# Exploring a minibinder for dihydroorotate dehydrogenase

The target is dihydroorotate dehydrogenase from Robiginitomaculum sp., and the sequence used may cover just one domain.

Target sequence: MDDVIYRLMDQQSWLEAKRTGMFSGSADDKRDGFIHFSTAATVRETARRYYADIPDLMLISVAVKDIEGHLKWEPSRGGVLFPHLYAPLSVSSIQTEQLLDRLENGHNFGPQIP

Starting minibinder: GLEERKRELREKMRELKEKYKPVGFDPKEFDKWVAEKVKKMDLDDLDDEAWAFVRRMIRKAKSPEEKEAWIEYGKLAMALAEVLKALQ

Co-folded model of the target and the binder:
Amino acid sequence: MDDVIYRLMDQQSWLEAKRTGMFSGSADDKRDGFIHFSTAATVRETARRYYADIPDLMLISVAVKDIEGHLKWEPSRGGVLFPHLYAPLSVSSIQTEQLLDRLENGHNFGPQIP
Amino acid sequence: GLEERKRELREKMRELKEKYKPVGFDPKEFDKWVAEKVKKMDLDDLDDEAWAFVRRMIRKAKSPEEKEAWIEYGKLAMALAEVLKALQ
């Protein structure tokens, strides 16, 4: 089971969230009504599909137990259950933040994600 | 090949509709919507939009069986859409 889930966003959006203390979601999140997260198994494909052209890409992690009260696991890409957060994300709830290196063929996640 | 895969997927989708008809599973509007997207080759966001449609149906579903049917049907429908694109 996933104990930690991941969110990708451009660095400027993350810096704004840190300044205000809260991430309320991207335009797509607001349209859908929840903040999209990924699992360790899905986050690299998410980066490739939706963030390939974002040079300064942040990887944010959150422990599921810290937000589980508003988290739903719902089918999305490929029929796989993805974690959807039906509340704003408090910056104080994050576990880690990392700026991913941009490589010629995508973003480098390193060995930290299992 | 692809023609056989297309026939196999359609048969599985028909079987799933019959299996879950007693619990109210009715993907008619979903099928119509997907068919129009494929006919118009309006495919850029098809997978994401289809799963949004499925999520709405799951929220309305009255049983775990109907929810399961929607998830499995969505998988089959998107696999069929990929085959139809490849046959172009």
């Amino acid at each position: 089971m996933d104990d930690v889930i991941y969110r990708l966003m451009d660095q400027q959006s993350w810096l704004e969230a840190k300044r205000t203390g809260m991430f309320s979601g991207s335009a797509d999140d607001k349209r859908d009504g929840f903040i999209h997260f990924s699992t360790a198994a899905t986050v690299r494909e998410t980066a490739r599909r939706y963030y390939a052209d974002i040079p300064d890409l942040m990887l944010i992690s959150v422990a599921v137990k810290d937000i589980e009260g508003h988290l739903k696991w719902e089918p999305s890409r490929g029929g796989v259950l993805f974690p959807h957060l039906y509340a704003p994300l408090s910056v104080s709830s994050i576990q880690t933040e990392q700026l991913l290196d941009r490589l010629e063929n995508g973003h480098n996640f390193g060995p930290q994600i299992p | 090949g692809l023609e056989e895969r297309k026939r196999e997927l359609r048969e599985k989708m028909r079987e799933l509709k019959e299996k879950y008809k007693p619990v109210g599973f009715d993907p008619k509007e979903f099928d119509k919507w997907v068919a129009e997207k494929v006919k118009k080759m309006d495919l850029d966001d098809l997978d994401d939009e289809a799963w949004a449609f499925v999520r709405r149906m799951i929220r309305k579903a009255k049983s775990p069986e109907e929810k399961e049917a929607w998830i499995e049907y969505g998988k089959l429908a998107m696999a069929l859409a990929e085959v139809l694109k490849a046959l172009q």

All structures and binding outcomes here are computational predictions, untested by experiment.

## Design 1: D48P, R55S and I71E

In the starting binder, Asp48 in helix 3 hydrogen-bonds to the target's Tyr50. Arg55, in the same helix, lies against the target's Glu74, Pro75 and His84 and hydrogen-bonds to the Pro75 backbone. Ile71 in helix 4 also rests on that proline.

Replacing all three is predicted to impair binding severely, so the starting design remains the current lead. No reliable binding pose emerges. Proline can disrupt a helix, serine lacks arginine's reach, and glutamate puts charge against a nonpolar ring, but their effects cannot be separated here.

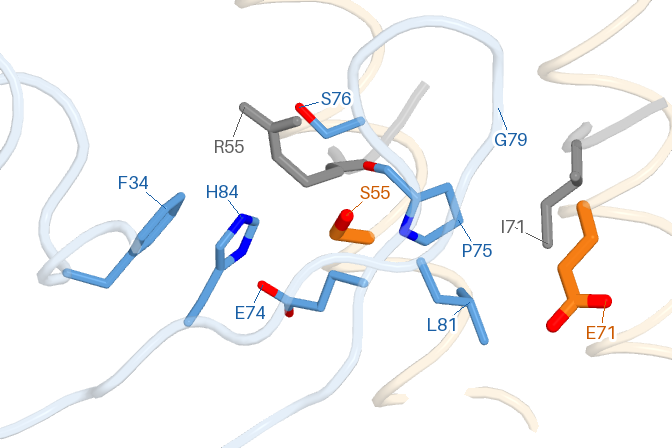
R55S and I71E near target Glu74, Pro75, Gly79 and His84, with old side chains in gray, new ones in orange and target residues in blue. Throughout, dashed lines are the polar contacts of just the one model drawn; the text counts only contacts that most of the models share.

## Design 2: I71L

This time the binder's Ile71, which touches the target's Pro75, changes alone, to its isomer leucine.

The swap is predicted to impair binding and is dropped. The complex has no dependable pose. Leucine is similarly hydrophobic but branches farther from the backbone, so shape may matter here as well as greasiness.

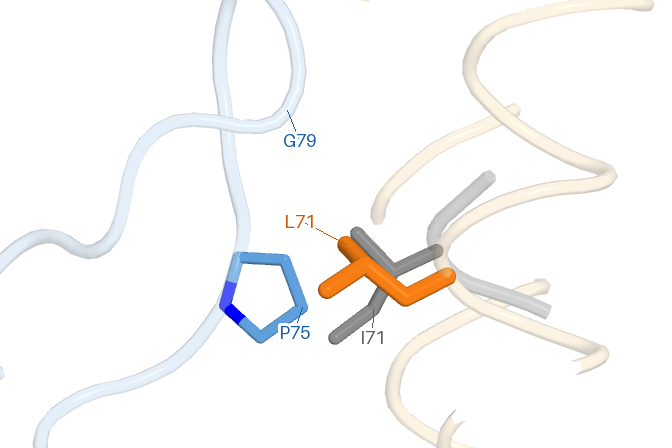
I71L beside target Pro75 and Gly79.

## Design 3: D47E

The binder's Asp47, in helix 3, only grazes the target's Arg77 and Gly78. Glutamate keeps the charge and adds a methylene group.

This is predicted to improve binding greatly, and the design becomes the current lead. Glu47 forms a salt bridge with the target's Arg49, leans on Arg77 and hydrogen-bonds to the Gly78 backbone. The binder's Asp44 also engages Arg49, through a salt bridge, packing and a backbone hydrogen bond. The extra length probably brings the carboxylate within reach of partners that aspartate misses.

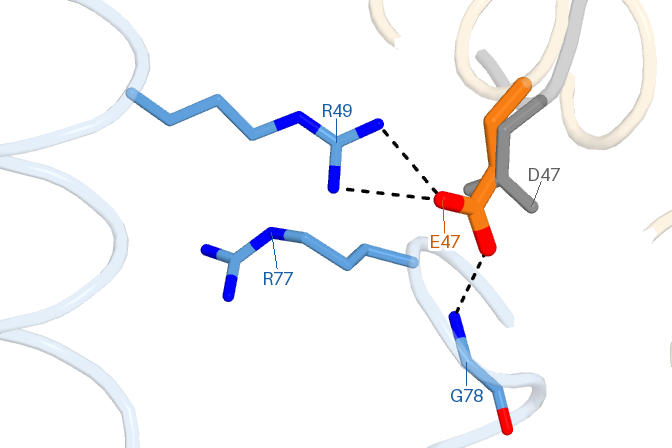
D47E with target Arg49, Arg77 and Gly78.

## Design 4: D44E, D48Q and R55N

All three positions lie in helix 3. In the current lead, Asp44 and Asp48 both pair with the target's Arg49, and Asp48 also touches and hydrogen-bonds to Tyr50. Arg55 still spans the target's Glu74, Pro75 and His84.

The combination is predicted to impair binding heavily and is discarded. Its placement on the target is uncertain. Losing the charge at 48 or the long side chain at 55 could be responsible, though no single replacement can be blamed.

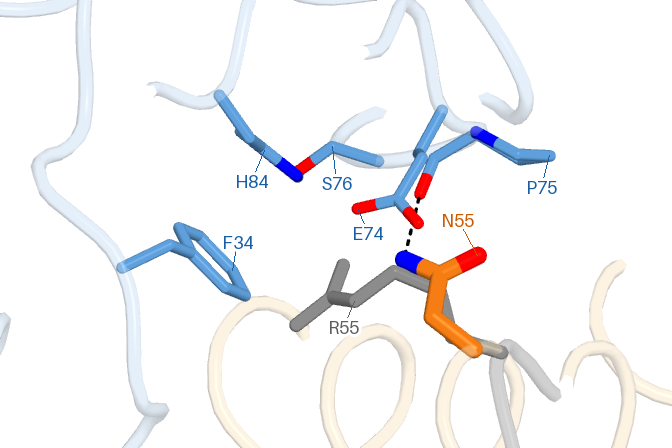
R55N near target Glu74, Pro75, Ser76 and His84.

## Design 5: G1M, D44E and D48F

Gly1, at the binder's N-terminus, has no lasting contact with the target. Asp44 holds the target's Arg49, while Asp48 interacts with both Arg49 and Tyr50.

Together these replacements are predicted to improve binding, and all three join Glu47 in the current lead. Phe48 settles against the target's Asp28, His36 and Tyr50. Glu44 forms a salt bridge with Arg48, rests on Arg49 and makes a backbone hydrogen bond with Tyr50, although it sits near the like-charged Glu45. Met1 stays off the interface.

Elsewhere, the binder's Glu49 pairs with the target's Arg31 and its Lys75 reaches Gly78, while its Trp51 loses a hydrogen bond to the Ser76 backbone. An aromatic ring plausibly suits the histidine and tyrosine surface, but the gain belongs to the set.

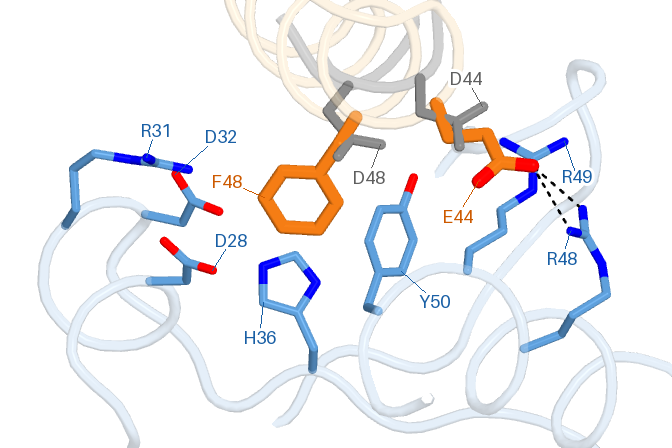
D48F and D44E among target Asp28, His36, Arg48, Arg49 and Tyr50.

## Design 6: K75E

The binder's Lys75, in helix 4, lies across the target's Gly78 and Gly79. Glutamate shortens the side chain and reverses its charge.

The result is a large predicted impairment of binding, with no trustworthy pose, and Lys75 stays. Glycines leave the backbone exposed, so lysine's long hydrocarbon stem may cover this stretch well, whereas a carboxylate could be repelled by backbone oxygens.

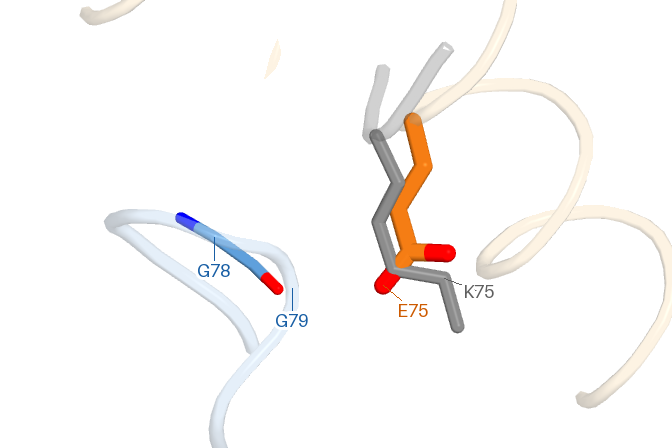
K75E next to target Gly78 and Gly79.

## Design 7: R10K

Arg10 sits in the binder's helix 1 and makes no sustained contact with the target. Lysine preserves its positive charge.

Predicted binding is essentially unchanged, and the current lead is kept. Lys10 also stays clear of the target. The binder's Arg55 stops packing against the target's Glu74, apparently at little cost.

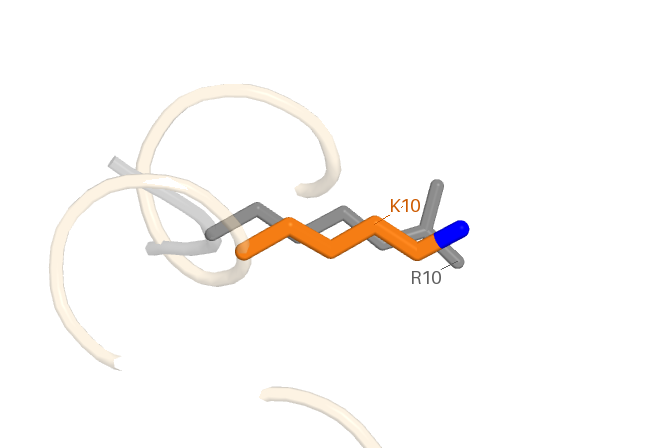
R10K, with no target residue close enough to draw.

## Design 8: D26N

Asp26 lies in a binder loop away from the interface. Asparagine has nearly the same shape without the charge.

This is predicted to leave binding about where it was, so it is not adopted. Asn26 finds no target partner either, which suggests that the charge here matters little.

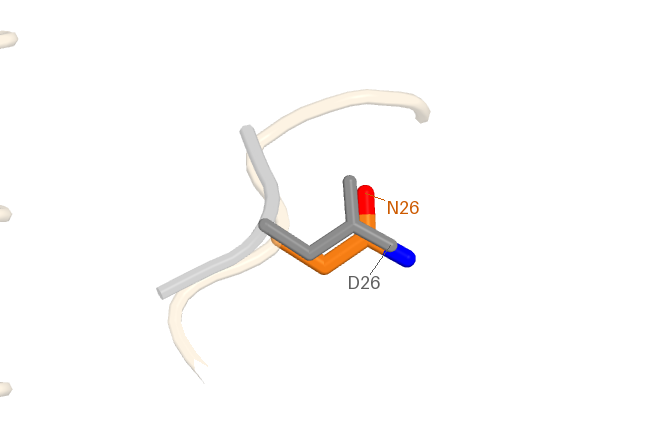
D26N, shown without any nearby target residue.

## Design 9: L84E

Leu84, late in the binder's helix 4, has no regular contact with the target. The replacement trades a hydrophobic side chain for an acid.

It is predicted to impair binding sharply, and the leucine is retained. Glu84 does not engage the target, but the binder's Lys75 loses its contact with the target's Gly78. A shift in helix 4 is possible, though the contacts do not explain so large a drop.

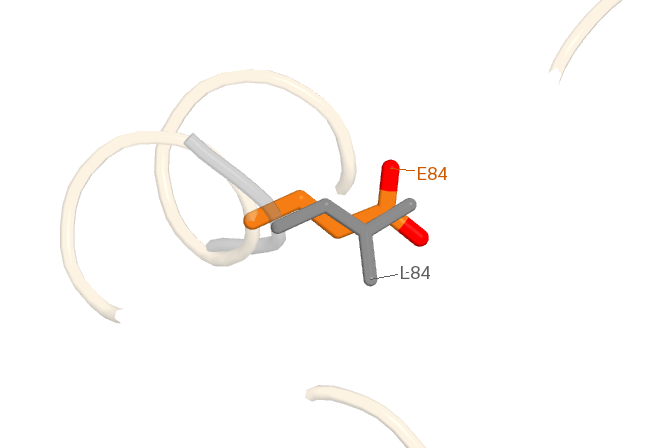
L84E, with the old binder laid onto the new pose and no target residue in range.

## Design 10: L87E

Leu87, the binder's penultimate residue, is also in helix 4 and off the interface.

Glutamate here is predicted to impair binding substantially and is not kept. Glu87 touches nothing on the target, yet the interface rearranges. The binder's Glu44 moves away from the target's Glu45, Arg48 and Arg49 to lie against Tyr50. Its Phe48 picks up the target's Asp32, and its Trp51 regains the hydrogen bond to Ser76. The lost Arg48 salt bridge may contribute, but the link to position 87 is unclear.

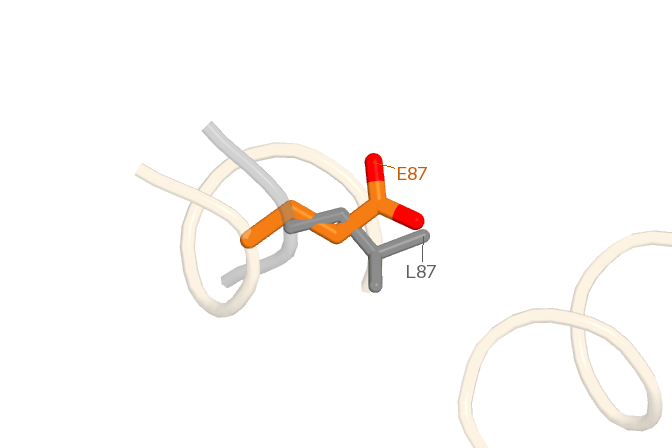
L87E, with the old binder overlaid on the new pose and no target residue nearby.

## Design 11: V54I, L84E and L87E

Both helix 4 glutamates now appear together, along with a slightly larger side chain in place of Val54 in helix 3. None of the original residues has a persistent target contact.

Binding is predicted to be about the same, and the current lead stands. The new residues remain off the interface too. This is surprising, since each glutamate is costly alone. Ile54 might compensate through internal packing, but it is never tried separately and the contacts offer no explanation. The leucines are evidently not indispensable in every context.

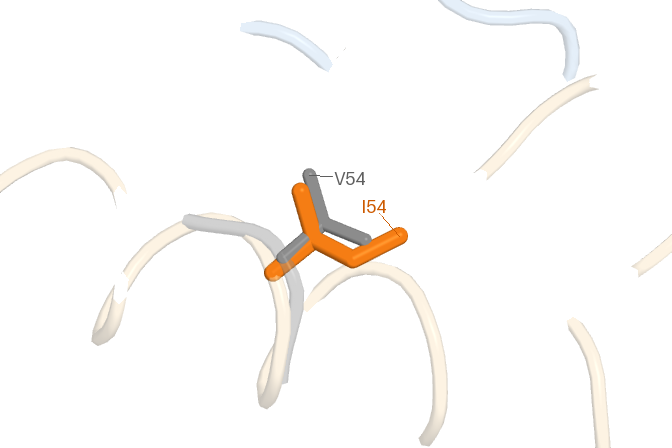
V54I, with no target residue near enough to show.

## Design 12: A52R

The binder's Ala52, in helix 3, just brushes the target's Asp32. Arginine adds considerable length and a positive charge.

The replacement is predicted to impair binding markedly, so alanine stays. Arg52 does form salt bridges with the target's Asp28 and Asp32, and lies against the latter, but it also approaches the target's Arg31. Repulsion, crowding or the cost of stripping water from these charges may outweigh the new pairings.

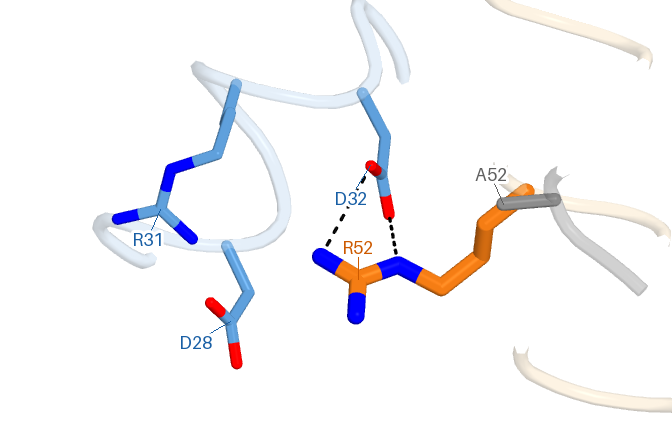
A52R facing target Asp28, Arg31 and Asp32.

## Design 13: E49A

Glu49, in the binder's helix 3, forms a salt bridge with the target's Arg31. Alanine removes the acidic group.

Predicted binding is badly impaired, and the design is set aside. With no convincing pose to inspect, the simplest inference is that the bridge to Arg31 helps position helix 3.

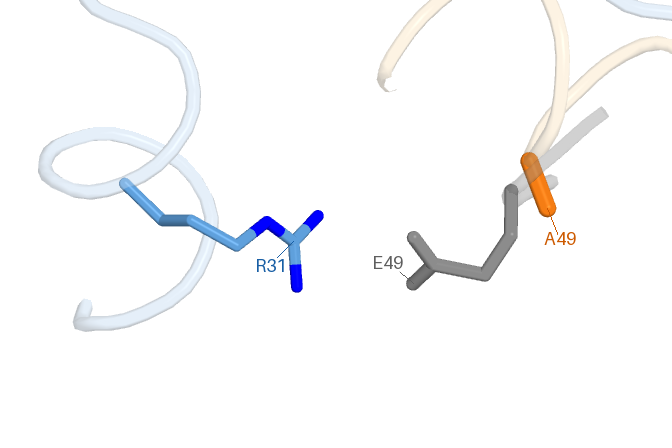
E49A opposite target Arg31.

## Design 14: W51S

The binder's Trp51 spreads from helix 3 over the target's Pro75, Ser76, Arg77 and Gly79. Serine is small and polar.

This is predicted to impair binding drastically, and tryptophan is retained. The variant cannot be placed with confidence. The indole ring probably supplies a broad, flat contact with this strand that serine cannot match.

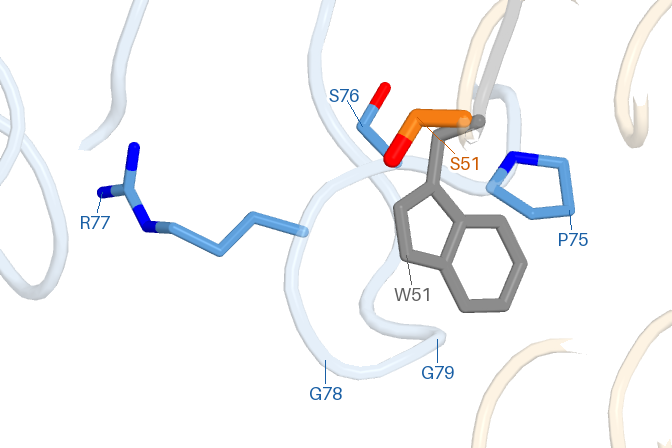
W51S by target Pro75, Ser76, Arg77 and Gly79, with the variant laid onto the earlier design's pose.

## Design 15: F48Q

The binder's Phe48 nestles against the target's Asp28, His36 and Tyr50. Glutamine offers a flexible polar chain in place of the ring.

A steep impairment of binding is predicted, leaving the current lead in place. Gln48 keeps no stable hold on the target. The binder's Glu44 also withdraws from the target's Glu45, Arg48 and Arg49, although Trp51 recovers its hydrogen bond to Ser76. The phenyl ring seems both to fill this patch and to steady the start of helix 3.

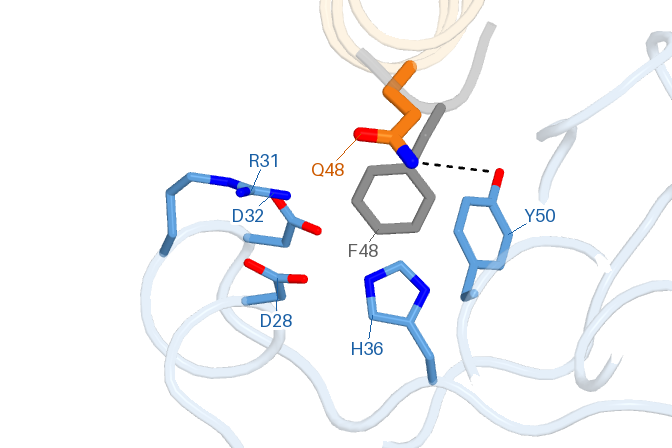
F48Q near target Asp28, His36 and Tyr50.

## Design 16: E44L

The binder's Glu44 pairs with the target's Arg48, rests on Arg49 and makes a backbone hydrogen bond with Tyr50, all while close to the acidic Glu45. Leucine removes its charge.

The change is predicted to impair binding and goes no further. Leu44 keeps only the packing on Arg49. The binder's Glu47 loses its hydrogen bond to the target's Gly78, while Ile71 gains contact with Gly79. The polar interactions at 44 appear to be worth more than relief from the nearby like charge.

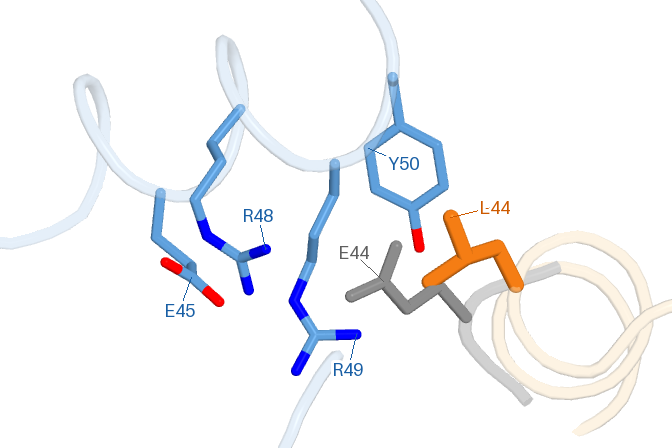
E44L among target Glu45, Arg48, Arg49 and Tyr50.

## Design 17: F48H

Histidine puts a smaller, more polar ring where the binder's Phe48 meets the target's Asp28, His36 and Tyr50.

It is predicted to impair binding strongly, so Phe48 remains. No credible pose is found. Aromatic character alone seems insufficient. Together with the glutamine result, this suggests that phenylalanine's size and nonpolar face are what count.

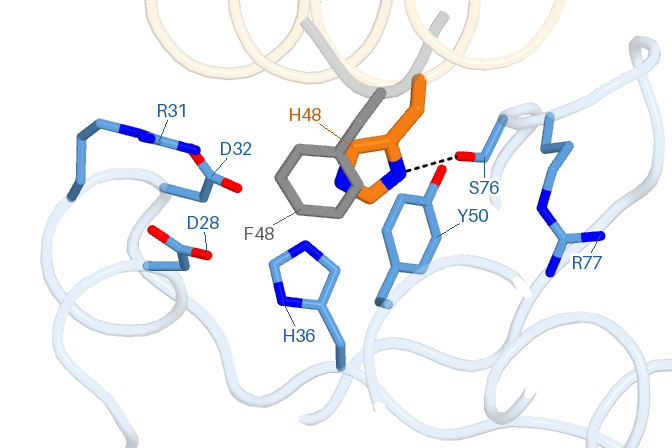
F48H beside target Asp28, His36 and Tyr50.

## Design 18: I58L, L84E and L87E

The binder's Ile58, in helix 3, sits against the target's Pro75. Its replacement by leucine accompanies glutamates at the noncontacting Leu84 and Leu87.

The trio is predicted to impair binding by a wide margin and is rejected. Leu58 still touches Pro75, but the binder's Arg55 no longer packs there, and its Glu44 moves away from the target's Glu45. Altered branching at 58 could disturb the fit around the proline. However, the glutamates behave inconsistently across designs, so the cause remains open.

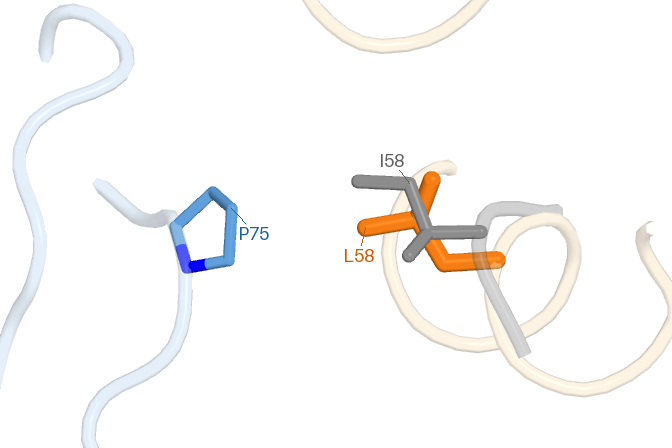
I58L against target Pro75.

## Design 19: A35R, F48D and I58A

Ala35, in the binder's helix 2, lies off the interface. Phe48 contacts the target's Asp28, His36 and Tyr50, and Ile58 contacts Pro75.

These replacements are predicted to impair binding severely, and none is carried forward. Asp48 restores its earlier salt bridge to the target's Arg49 and its packing and hydrogen bond with Tyr50. Neither Arg35 nor Ala58 holds a target contact. The binder also loses the backbone hydrogen bond from its Glu44 to Tyr50, the bridge from its Glu49 to Arg31 and the contact of its Lys75 with Gly78. Removing two hydrophobic contacts is a plausible cause, though their shares are unknown.

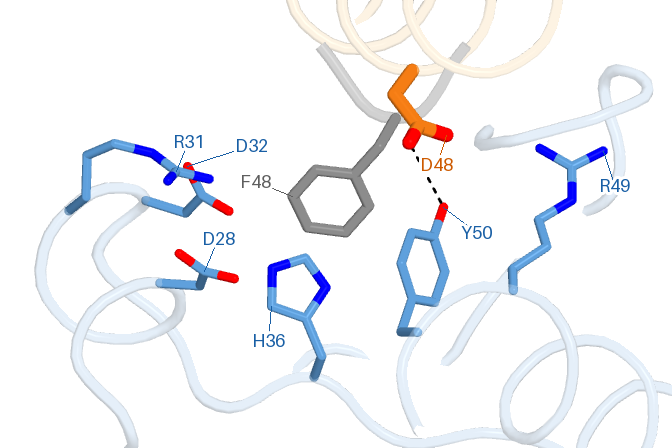
F48D among target Asp28, His36, Arg49 and Tyr50.

## The final design

The best design overall is design 5, which carries G1M, D44E, D47E and D48F. Its modelled interface is confident, and its predicted binding is far better than that of the starting binder.

Final sequence: MLEERKRELREKMRELKEKYKPVGFDPKEFDKWVAEKVKKMDLEDLEFEAWAFVRRMIRKAKSPEEKEAWIEYGKLAMALAEVLKALQ

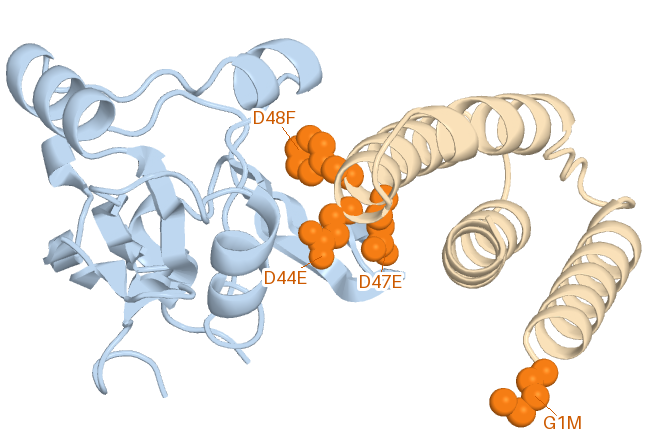
The final complex, with the target in pale blue, the binder in pale orange and side chains that differ from the start as orange spheres.

## What this target wants from a binder

The predictions favor an interface carried by helix 3 and supported by helix 4. Near the start of helix 3, they favor acids that reach the target's arginines: Glu44 for Arg48, Glu47 for Arg49 and Glu49 for Arg31. Lengthening position 47 gives the clearest gain from a single replacement. Among these acids, position 48 does best with phenylalanine against the target's Asp28, His36 and Tyr50.

The target's stretch from Glu74 to Gly79 calls for broad, well-fitted coverage. The binder's Trp51 provides a large flat ring, Ile58 and Ile71 flank the target's Pro75, and Lys75 covers the glycines. The binder's Arg55 adds packing and hydrogen bonds to Pro75 and Ser76, while its Arg59 pairs with Glu74 and hydrogen-bonds to Tyr86. The case for positions 55 and 58 rests on contacts and combined replacements, and that for 59 on contacts alone.

The predictions disfavor removing the acid at 44 or 49, glutamine or histidine in place of Phe48, serine at 51, arginine at 52, leucine at 71 and glutamate at 75. Conservative changes at 10 and 26 are tolerated. Distance from the interface is no guarantee, however: a lone glutamate at 84 or 87 is predicted to be costly, even though both are tolerated together alongside V54I.